Designing a minibinder against an HpcH/HpaI aldolase family protein

The surface the binder covers takes in a helix and loop near the start of the target chain, several strands with exposed backbone edges, and the chain's far end. The target is an HpcH/HpaI aldolase family protein from Micrococcales, and the sequence shown may be just one domain of it. All structures and changes in binding here are computed, not measured.

Target sequence: MPLRLEPTFRDALAAADRPLIGMWLSTGTTLNAEICAGSGVDWLLIDMEHGPNTVISVQQQLQVIAAYRVPTIVRVPVNDAVIIKQVLDTGAQNLLVPMVGSAAEAQAAVAAVRYPPEGVRGVGSGLARSGRWGRVAGYVPEASETISLFVQIESADAV

Starting binder, 63 residues: SRDDRYVIVVLNLPDGRRLAIAYKGDQNVRRVDVPVGDHTYRVRFERRDGVPVPRSITDLDDQ

Folding the sequences together gives this model.
């Protein structure tokens, strides 16, 4: 039986008939990530921009969340092809890229999540969790279908 | 016009916790009640250029 990746968060949003409620993972720890994954929220966010997260802490949290099948977005710290590649290699399927204010910056983010010739993401899936070390059949040719990319968020403060 | 936009809204709660709401930009979203621990937070929306955006967050259990 071939190993299959979860649907993207874009797929979940397209299928939803209501707003989806997410929770920010603020500690960088696997214990908190698992507690939140089991809480009944619709999705989670791991924040590398303003949270205490590294590439390894992202991977560790994704590993514990995987058992709960809760969609997880990772906010990368910057619109940079190297960090995007490293985060995708952890198995992250849903990225939020900050500070995208132009069409050129959006195109750069799109190129960063796609393998050549469509983009600039370096290929290493046989050595990485993204393709489950070669156990996800057809990962390299179909990788862009396993990724959702978000470039804009809004905020509101409780009064 | 591209009506298949998705919106992610971060909600900064008074106790410092962060929630978020994600939805399709064409959904008719007026109000979402979000239970968090012992509190329920009511998020009210308004339309801005045809897209629902949050207007206010109220703690329904505030004393």
């Amino acid at each position: 039986m071939p190993l299959r990746l979860e649907p993207t968060f874009r797929d979940a949003l397209a299928a939803a008939d209501r707003p989806l409620i997410g929770m920010w993972l603020s500690t960088g720890t696997t214990l908190n990530a698992e507690i939140c994954a089991g809480s009944g929220v619709d999705w989670l966010l791991i924040d590398m921009e303003h949270g205490p997260n590294t590439v390894i802490s992202v991977q560790q949290q994704l590993q514990v969340i995987a058992a709960y099948r809760v969609p997880t977005i990772v906010r990368v710290p910057v619109n940079d092809a190297v960090i995007i590649k490293q985060v995708l290699d952890t198995g992250a399927q849903n990225l939020l890229v900050p500070m995208v204010g132009s069409a050129a910056e959006a195109q750069a983010a799109v190129a960063a999540v796609r393998y050549p010739p469509e983009g600039v993401r370096g290929v290493g899936s046989g050595l990485a969790r993204s393709g489950r070390w070669g156990r996800v059949a057809g990962y390299v040719p179909e990788a862009s279908e396993t990724i959702s990319l978000f470039v804009q968020i809004e905020s509101a403060d409780a009064v | 016009s591209r009506d298949d936009r998705y919106v992610i809204v971060v909600l900064n709660l008074p106790d410092g916790r962060r929630l978020a709401i994600a939805y399709k930009g064409d959904q008719n979203v007026r109000r979402v009640d979000v239970p968090v621990g012992d509190h329920t937070y009511r998020v009210r929306f308004e339309r801005r250029d045809g897209v629902p955006v949050p207007r206010s967050i109220t703690d329904l259990d505030d004393q």

In the starting model, the binder's first strand pairs with target E154 to A158, and its second runs along target L20 to W24. Each variant is made from the baseline, the best design so far, and compared with it.

1. True or false: relative to the starting design, Y23D is predicted to favor binding. False; it is predicted to disfavor it. Binder Y23, on the second strand, rests against target P19. Aromatic rings make good partners for proline, whereas aspartate is short, charged and poorly suited to strands. The variant has no reliable docked model, so the lost ring contact is only a likely explanation. The baseline stands.

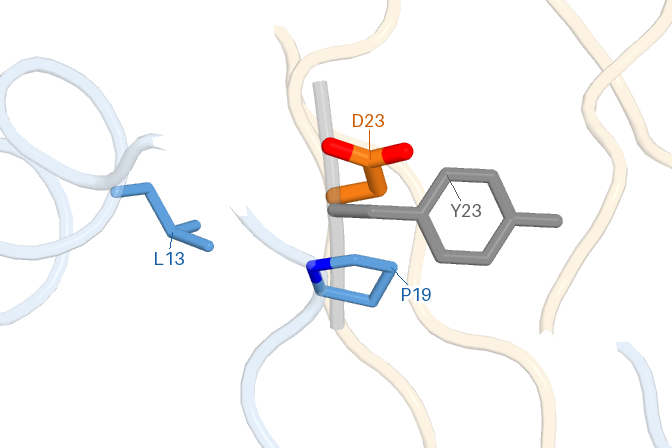
Close-up of Y23D with target L13 and P19, showing the old side chain in gray, the new one in orange and target residues in blue. In every panel, a dashed line is a polar contact in that particular model; the description keeps to bonds found in a majority of the models.

2. Is predicted binding lost with V7R/N12R/A22S? Yes, it declines, and the mutations are dropped. On the binder's first strand, V7 only grazes target E154, but N12 hydrogen-bonds to target D157 and pairs with the backbone of A156 and A158. Binder A22, on the second strand, sits against target F9, L13 and W43. Arginine might seem a good match for the nearby acids, while serine brings a hydroxyl into greasy surroundings. No trustworthy pose emerges, and the blame cannot be assigned to any one mutation.

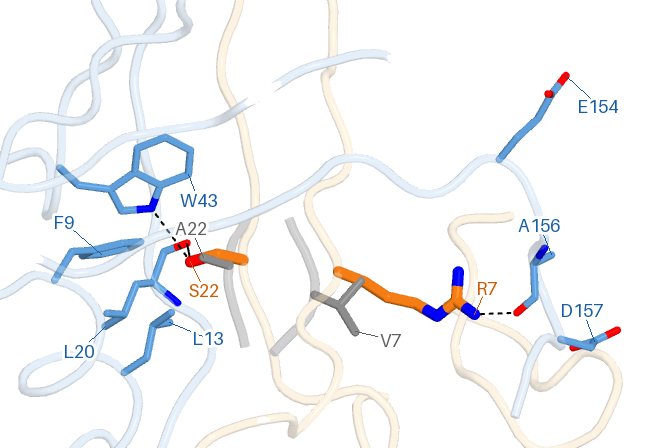
Close-up of A22S and V7R with target F9, L13, L20, W43, E154 and D157.

3. Consider P54M. Does it raise, lower or preserve predicted binding? It lowers it. Binder P54, in the fifth strand, touches target A156. Methionine is also nonpolar, but it is longer and more flexible, and it lacks the ring that restrains the backbone. Either difference could matter, since the variant cannot be placed on the target with confidence. Proline stays.

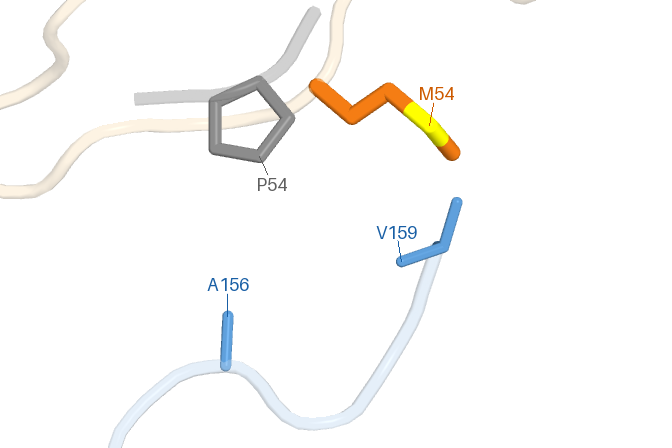
Close-up of P54M with target A156 and V159.

4. Would ordering A22V be expected to give me a better binder than I have now? No, a worse one. Binder A22 hydrogen-bonds to the backbone of target L20 while its methyl group meets F9, L13 and W43. Valine suits both strands and hydrophobic neighbors, but its branches need room close to the backbone. Crowding is a plausible cause, though the model is too uncertain to show it. The starting design remains the baseline.

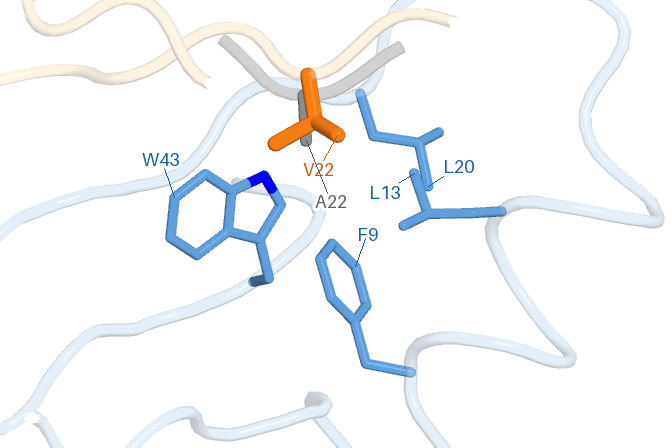
Close-up of A22V with target F9, L13, L20 and W43.

5. Is L19A predicted to be harmful or helpful to the complex? Helpful. Binder L19, on the second strand, lies against target M23, and the alanine that replaces it merely brushes G22. Elsewhere, binder V32 gains contact with target I21, while binder K24 loses its packing against target L13. These exchanges do not clearly explain the gain, although a smaller side chain may let the strands settle more comfortably. L19A joins the baseline.

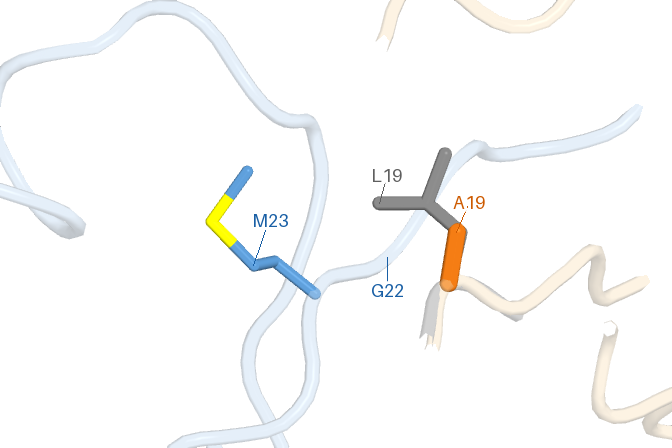
Close-up of L19A with target G22 and M23.

6. True or false: relative to the baseline, A20I would favor binding in the model. False; it would strongly disfavor it. Binder A20 pairs with the backbone of target G22 and tucks against W24 and W43. Isoleucine offers more hydrophobic surface, but the tryptophans probably leave no space for it unless the strands separate. The variant yields no dependable pose, and alanine is kept.

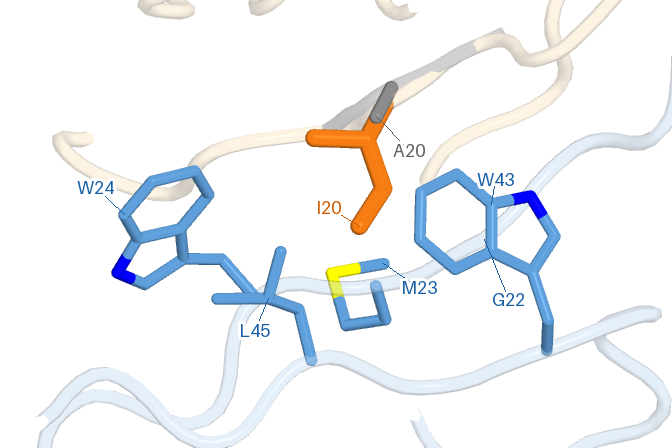
Close-up of A20I with target G22, M23, W24, W43 and L45.

7. Is binding expected to be lost with P14I/A20S/Q27W? Yes, it declines sharply. Binder P14, in a loop, touches target A158, and A20 lies against target W24 and W43. Binder Q27, in another loop, skims target D17, R18 and P19. The variant removes a loop-stiffening proline, puts a polar group beside the tryptophans and adds a bulky ring. Any of these could be responsible, and there is no credible docked structure to tell them apart. None is carried forward.

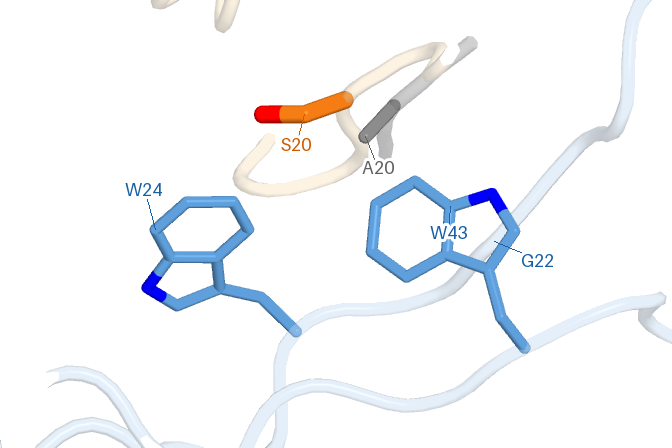
Close-up of A20S with target G22, W24 and W43.

8. Consider K24R/Q27M/V36L. Does it raise, lower or preserve computed binding? It raises it. Binder K24, on the second strand, makes only glancing contact with target L13 and A14 in the baseline. Arginine packs against L13 and hydrogen-bonds to the backbone of L13, A14 and A16, where the target's helix ends and free carbonyls would welcome a guanidinium group. Binder M27 settles onto target A16, R18 and P19, where glutamine only skimmed the loop. On the third strand, binder L36 just reaches target M23, whereas valine had no lasting contact. The first two mutations look the most useful, but none is tested alone. All three enter the baseline.

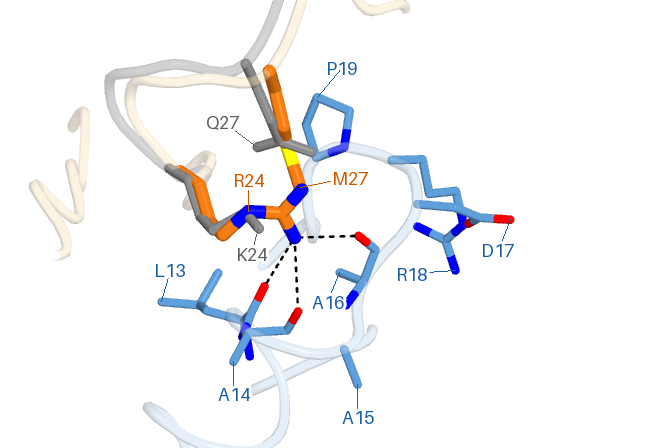
Close-up of K24R and Q27M with target L13 through P19.

9. Would ordering Y6A be expected to get me a better binder than the baseline? Yes, a better one. Binder Y6, on the first strand, leans on R10 and L13 of the target helix. Alanine gives up those contacts and meets target F150 instead. Removing the ring may let this end of the strand sit closer to the target, which would make fit more valuable here than size. Y6A is kept.

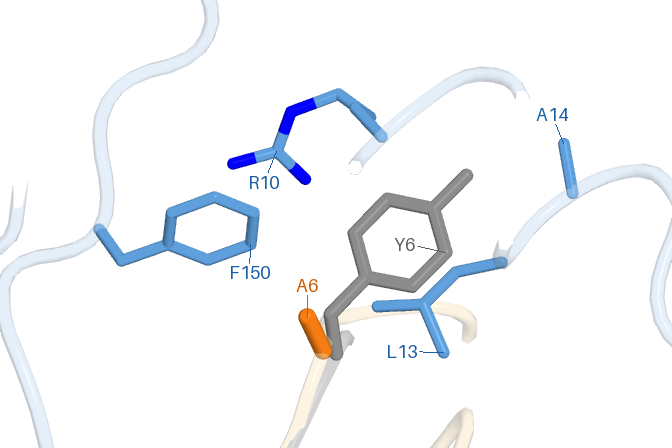
Close-up of Y6A with target R10, L13, A14 and F150.

10. Is V32E harmful or helpful to the modelled complex? Very harmful. Binder V32, on the third strand, covers target P19 and I21. Glutamate keeps only the P19 contact and brings a charge to a nonpolar patch, which is probably costly. The first strand also loosens: binder I8 loses its packing on target I153 and its backbone hydrogen bond to E154, and binder V9 comes away from E154. Valine stays.

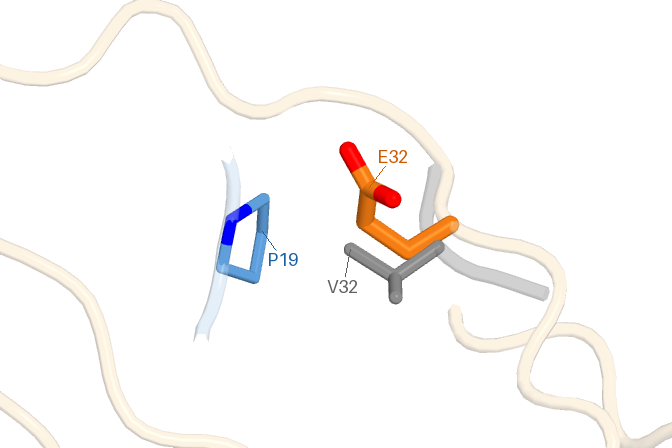
Close-up of V32E with target P19, with the old binder laid onto the new pose.

11. True or false: relative to the baseline, V29L is expected to favor binding. False; it is expected to disfavor it. Binder V29 sits in a loop against target P19, and leucine keeps that contact. However, binder M27 loses P19 and binder V32 loses target I21, while binder A19 picks up target M23. Several side chains share the space around this proline, so enlarging one may displace the others. The baseline is unchanged.

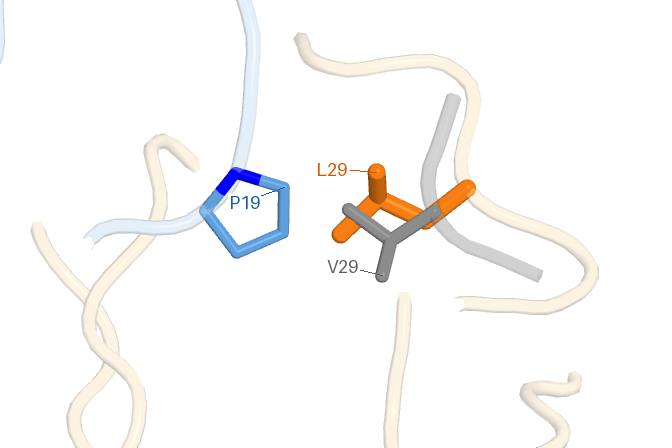
Close-up of V29L with target P19.

12. Is predicted binding lost with A22V on the current baseline? Yes, it falls steeply. Valine retains alanine's contacts with target F9, L13 and W43, along with the backbone bond to L20. But the binder shifts, and its I8 loses contact with target W43, F150 and I153. The extra bulk seems to be accommodated at the first strand's expense, which fits the crowding suspected in variant 4. Alanine is retained.

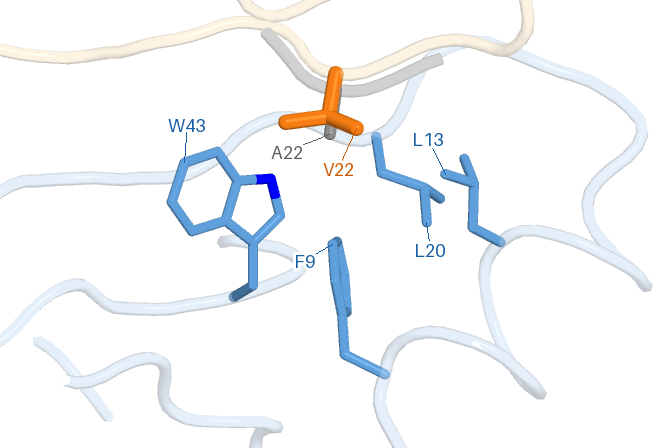
Close-up of A22V with target F9, L13, L20 and W43.

13. Consider A20T. Does it raise, lower or preserve predicted binding? It lowers it greatly. In this baseline, binder A20 pairs with the backbone of target G22 and touches W43. Threonine keeps both and adds W24, yet binder I8 and V9 lose the same contacts with target I153 and E154 as in variant 10. Threonine, like isoleucine, branches next to the backbone, and together they suggest that this site has little room beyond a methyl group. The mutation is dropped.

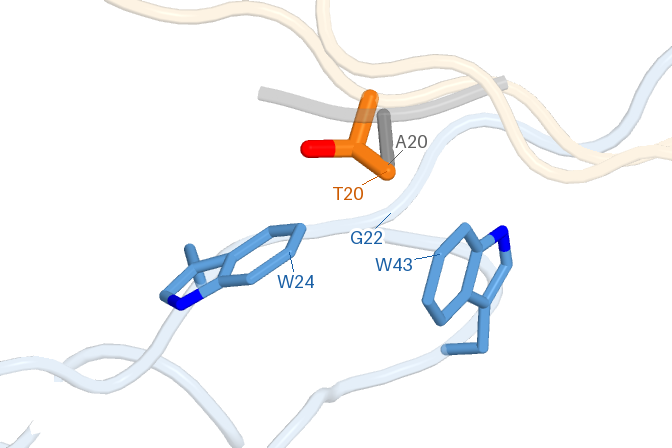
Close-up of A20T with target G22, W24 and W43.

14. Would ordering I21L be predicted to give me a better binder than I now have? Yes, a better one. Binder I21, on the second strand, by now only brushes target P19, L20 and W43. Leucine packs against the target's own I21, and binder A20 gains packing on target G22, although binder V32 gives up target I21. Leucine is the same size as isoleucine but branches farther from the backbone, which may let the paired strands close more snugly. I21L joins the baseline.

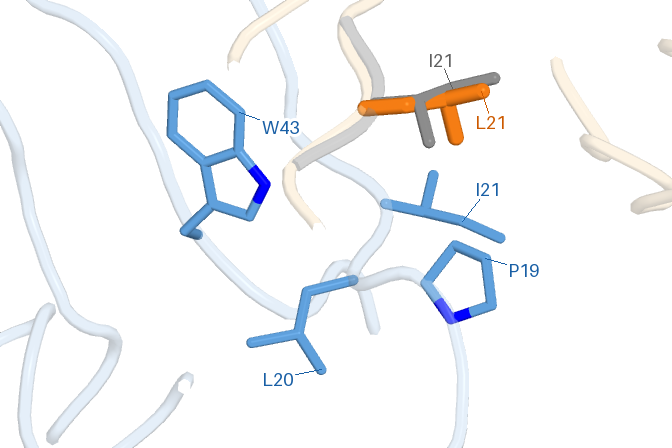
Close-up of I21L with target P19, L20, I21 and W43.

15. Is V34Y expected to be harmful or helpful to the complex? Harmful. Binder V34, on the third strand, rests on target I21. Tyrosine preserves that contact and adds a hydrogen bond to the backbone of target G22. Once again, though, binder I8 and V9 lose contacts with target I153 and E154. The large ring may nudge the binder enough to cost more than the new bond returns. Valine stays.

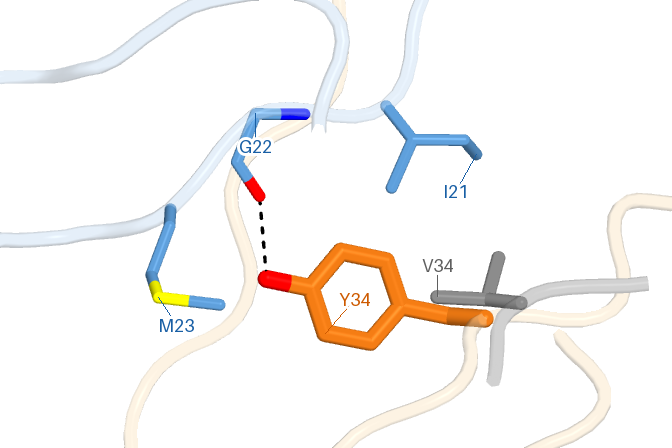
Close-up of V34Y with target I21, G22 and M23.

16. True or false: relative to the baseline, R24F is predicted to favor binding. False; it is predicted to disfavor it strongly. Phenylalanine lies against target R10, L13 and A14, but cannot replace arginine's hydrogen bonds to the backbone of L13, A14 and A16. Binder R18 gains a backbone bond to target W24, and binder M27 trades target A16 for D17. Binder A20 loses its packing on target G22, and binder I57 loses target A156. The end of the helix apparently needs a hydrogen-bond donor more than extra hydrophobic surface. Arginine is kept.

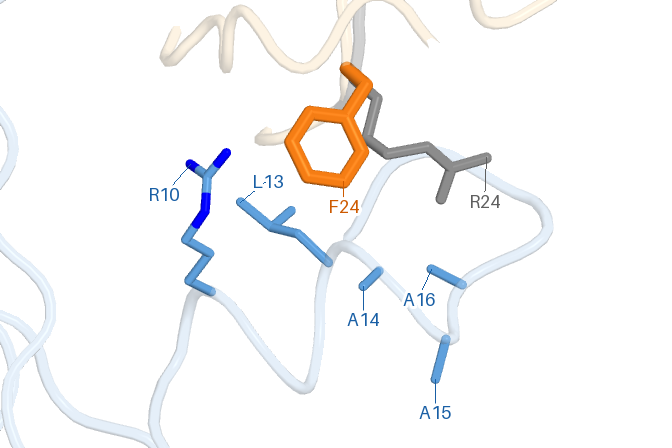
Close-up of R24F with target R10, L13, A14, A15 and A16.

The best design overall is variant 14, which carries Y6A/L19A/I21L/K24R/Q27M/V36L. It is predicted to bind far better than the starting design, and its interface is modelled with confidence.

Final binder: SRDDRAVIVVLNLPDGRRAALAYRGDMNVRRVDVPLGDHTYRVRFERRDGVPVPRSITDLDDQ

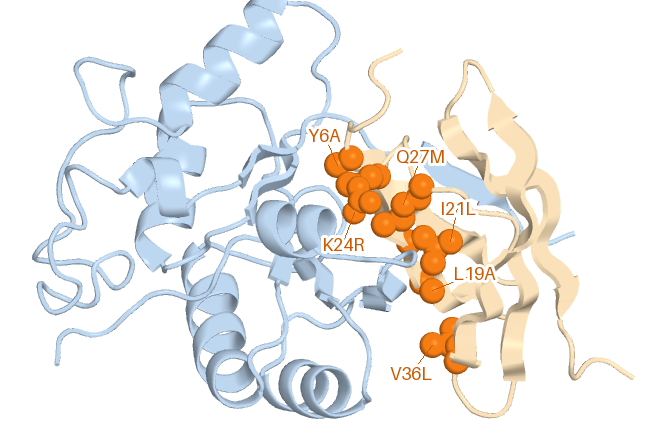
The whole final complex, with the target in pale blue, the binder in pale orange and side chains that differ from the start as orange spheres.

What does this target want from a binder? The predictions favor two strands paired with its backbone. Binder I8, V10 and N12 bond along target E154 to A158, with I8 packed against W43, F150 and I153. Binder positions 20 and 22 bond to target G22 and L20, and both do best as alanine. Alanine is also preferred at binder positions 6 and 19, leucine at 21 and proline at 54. Binder position 24 favors a long hydrogen-bond donor such as arginine for the end of the target helix. Around target P19 and I21, the favored cover is largely nonpolar: binder Y23, M27 and valines at 29, 32 and 34.

The predictions argue against acids at binder positions 23 and 32, branched side chains at 20 and 22, extra bulk at 29 and 34, and phenylalanine at 24. They give little reward for a new local contact that comes with a loosened first strand.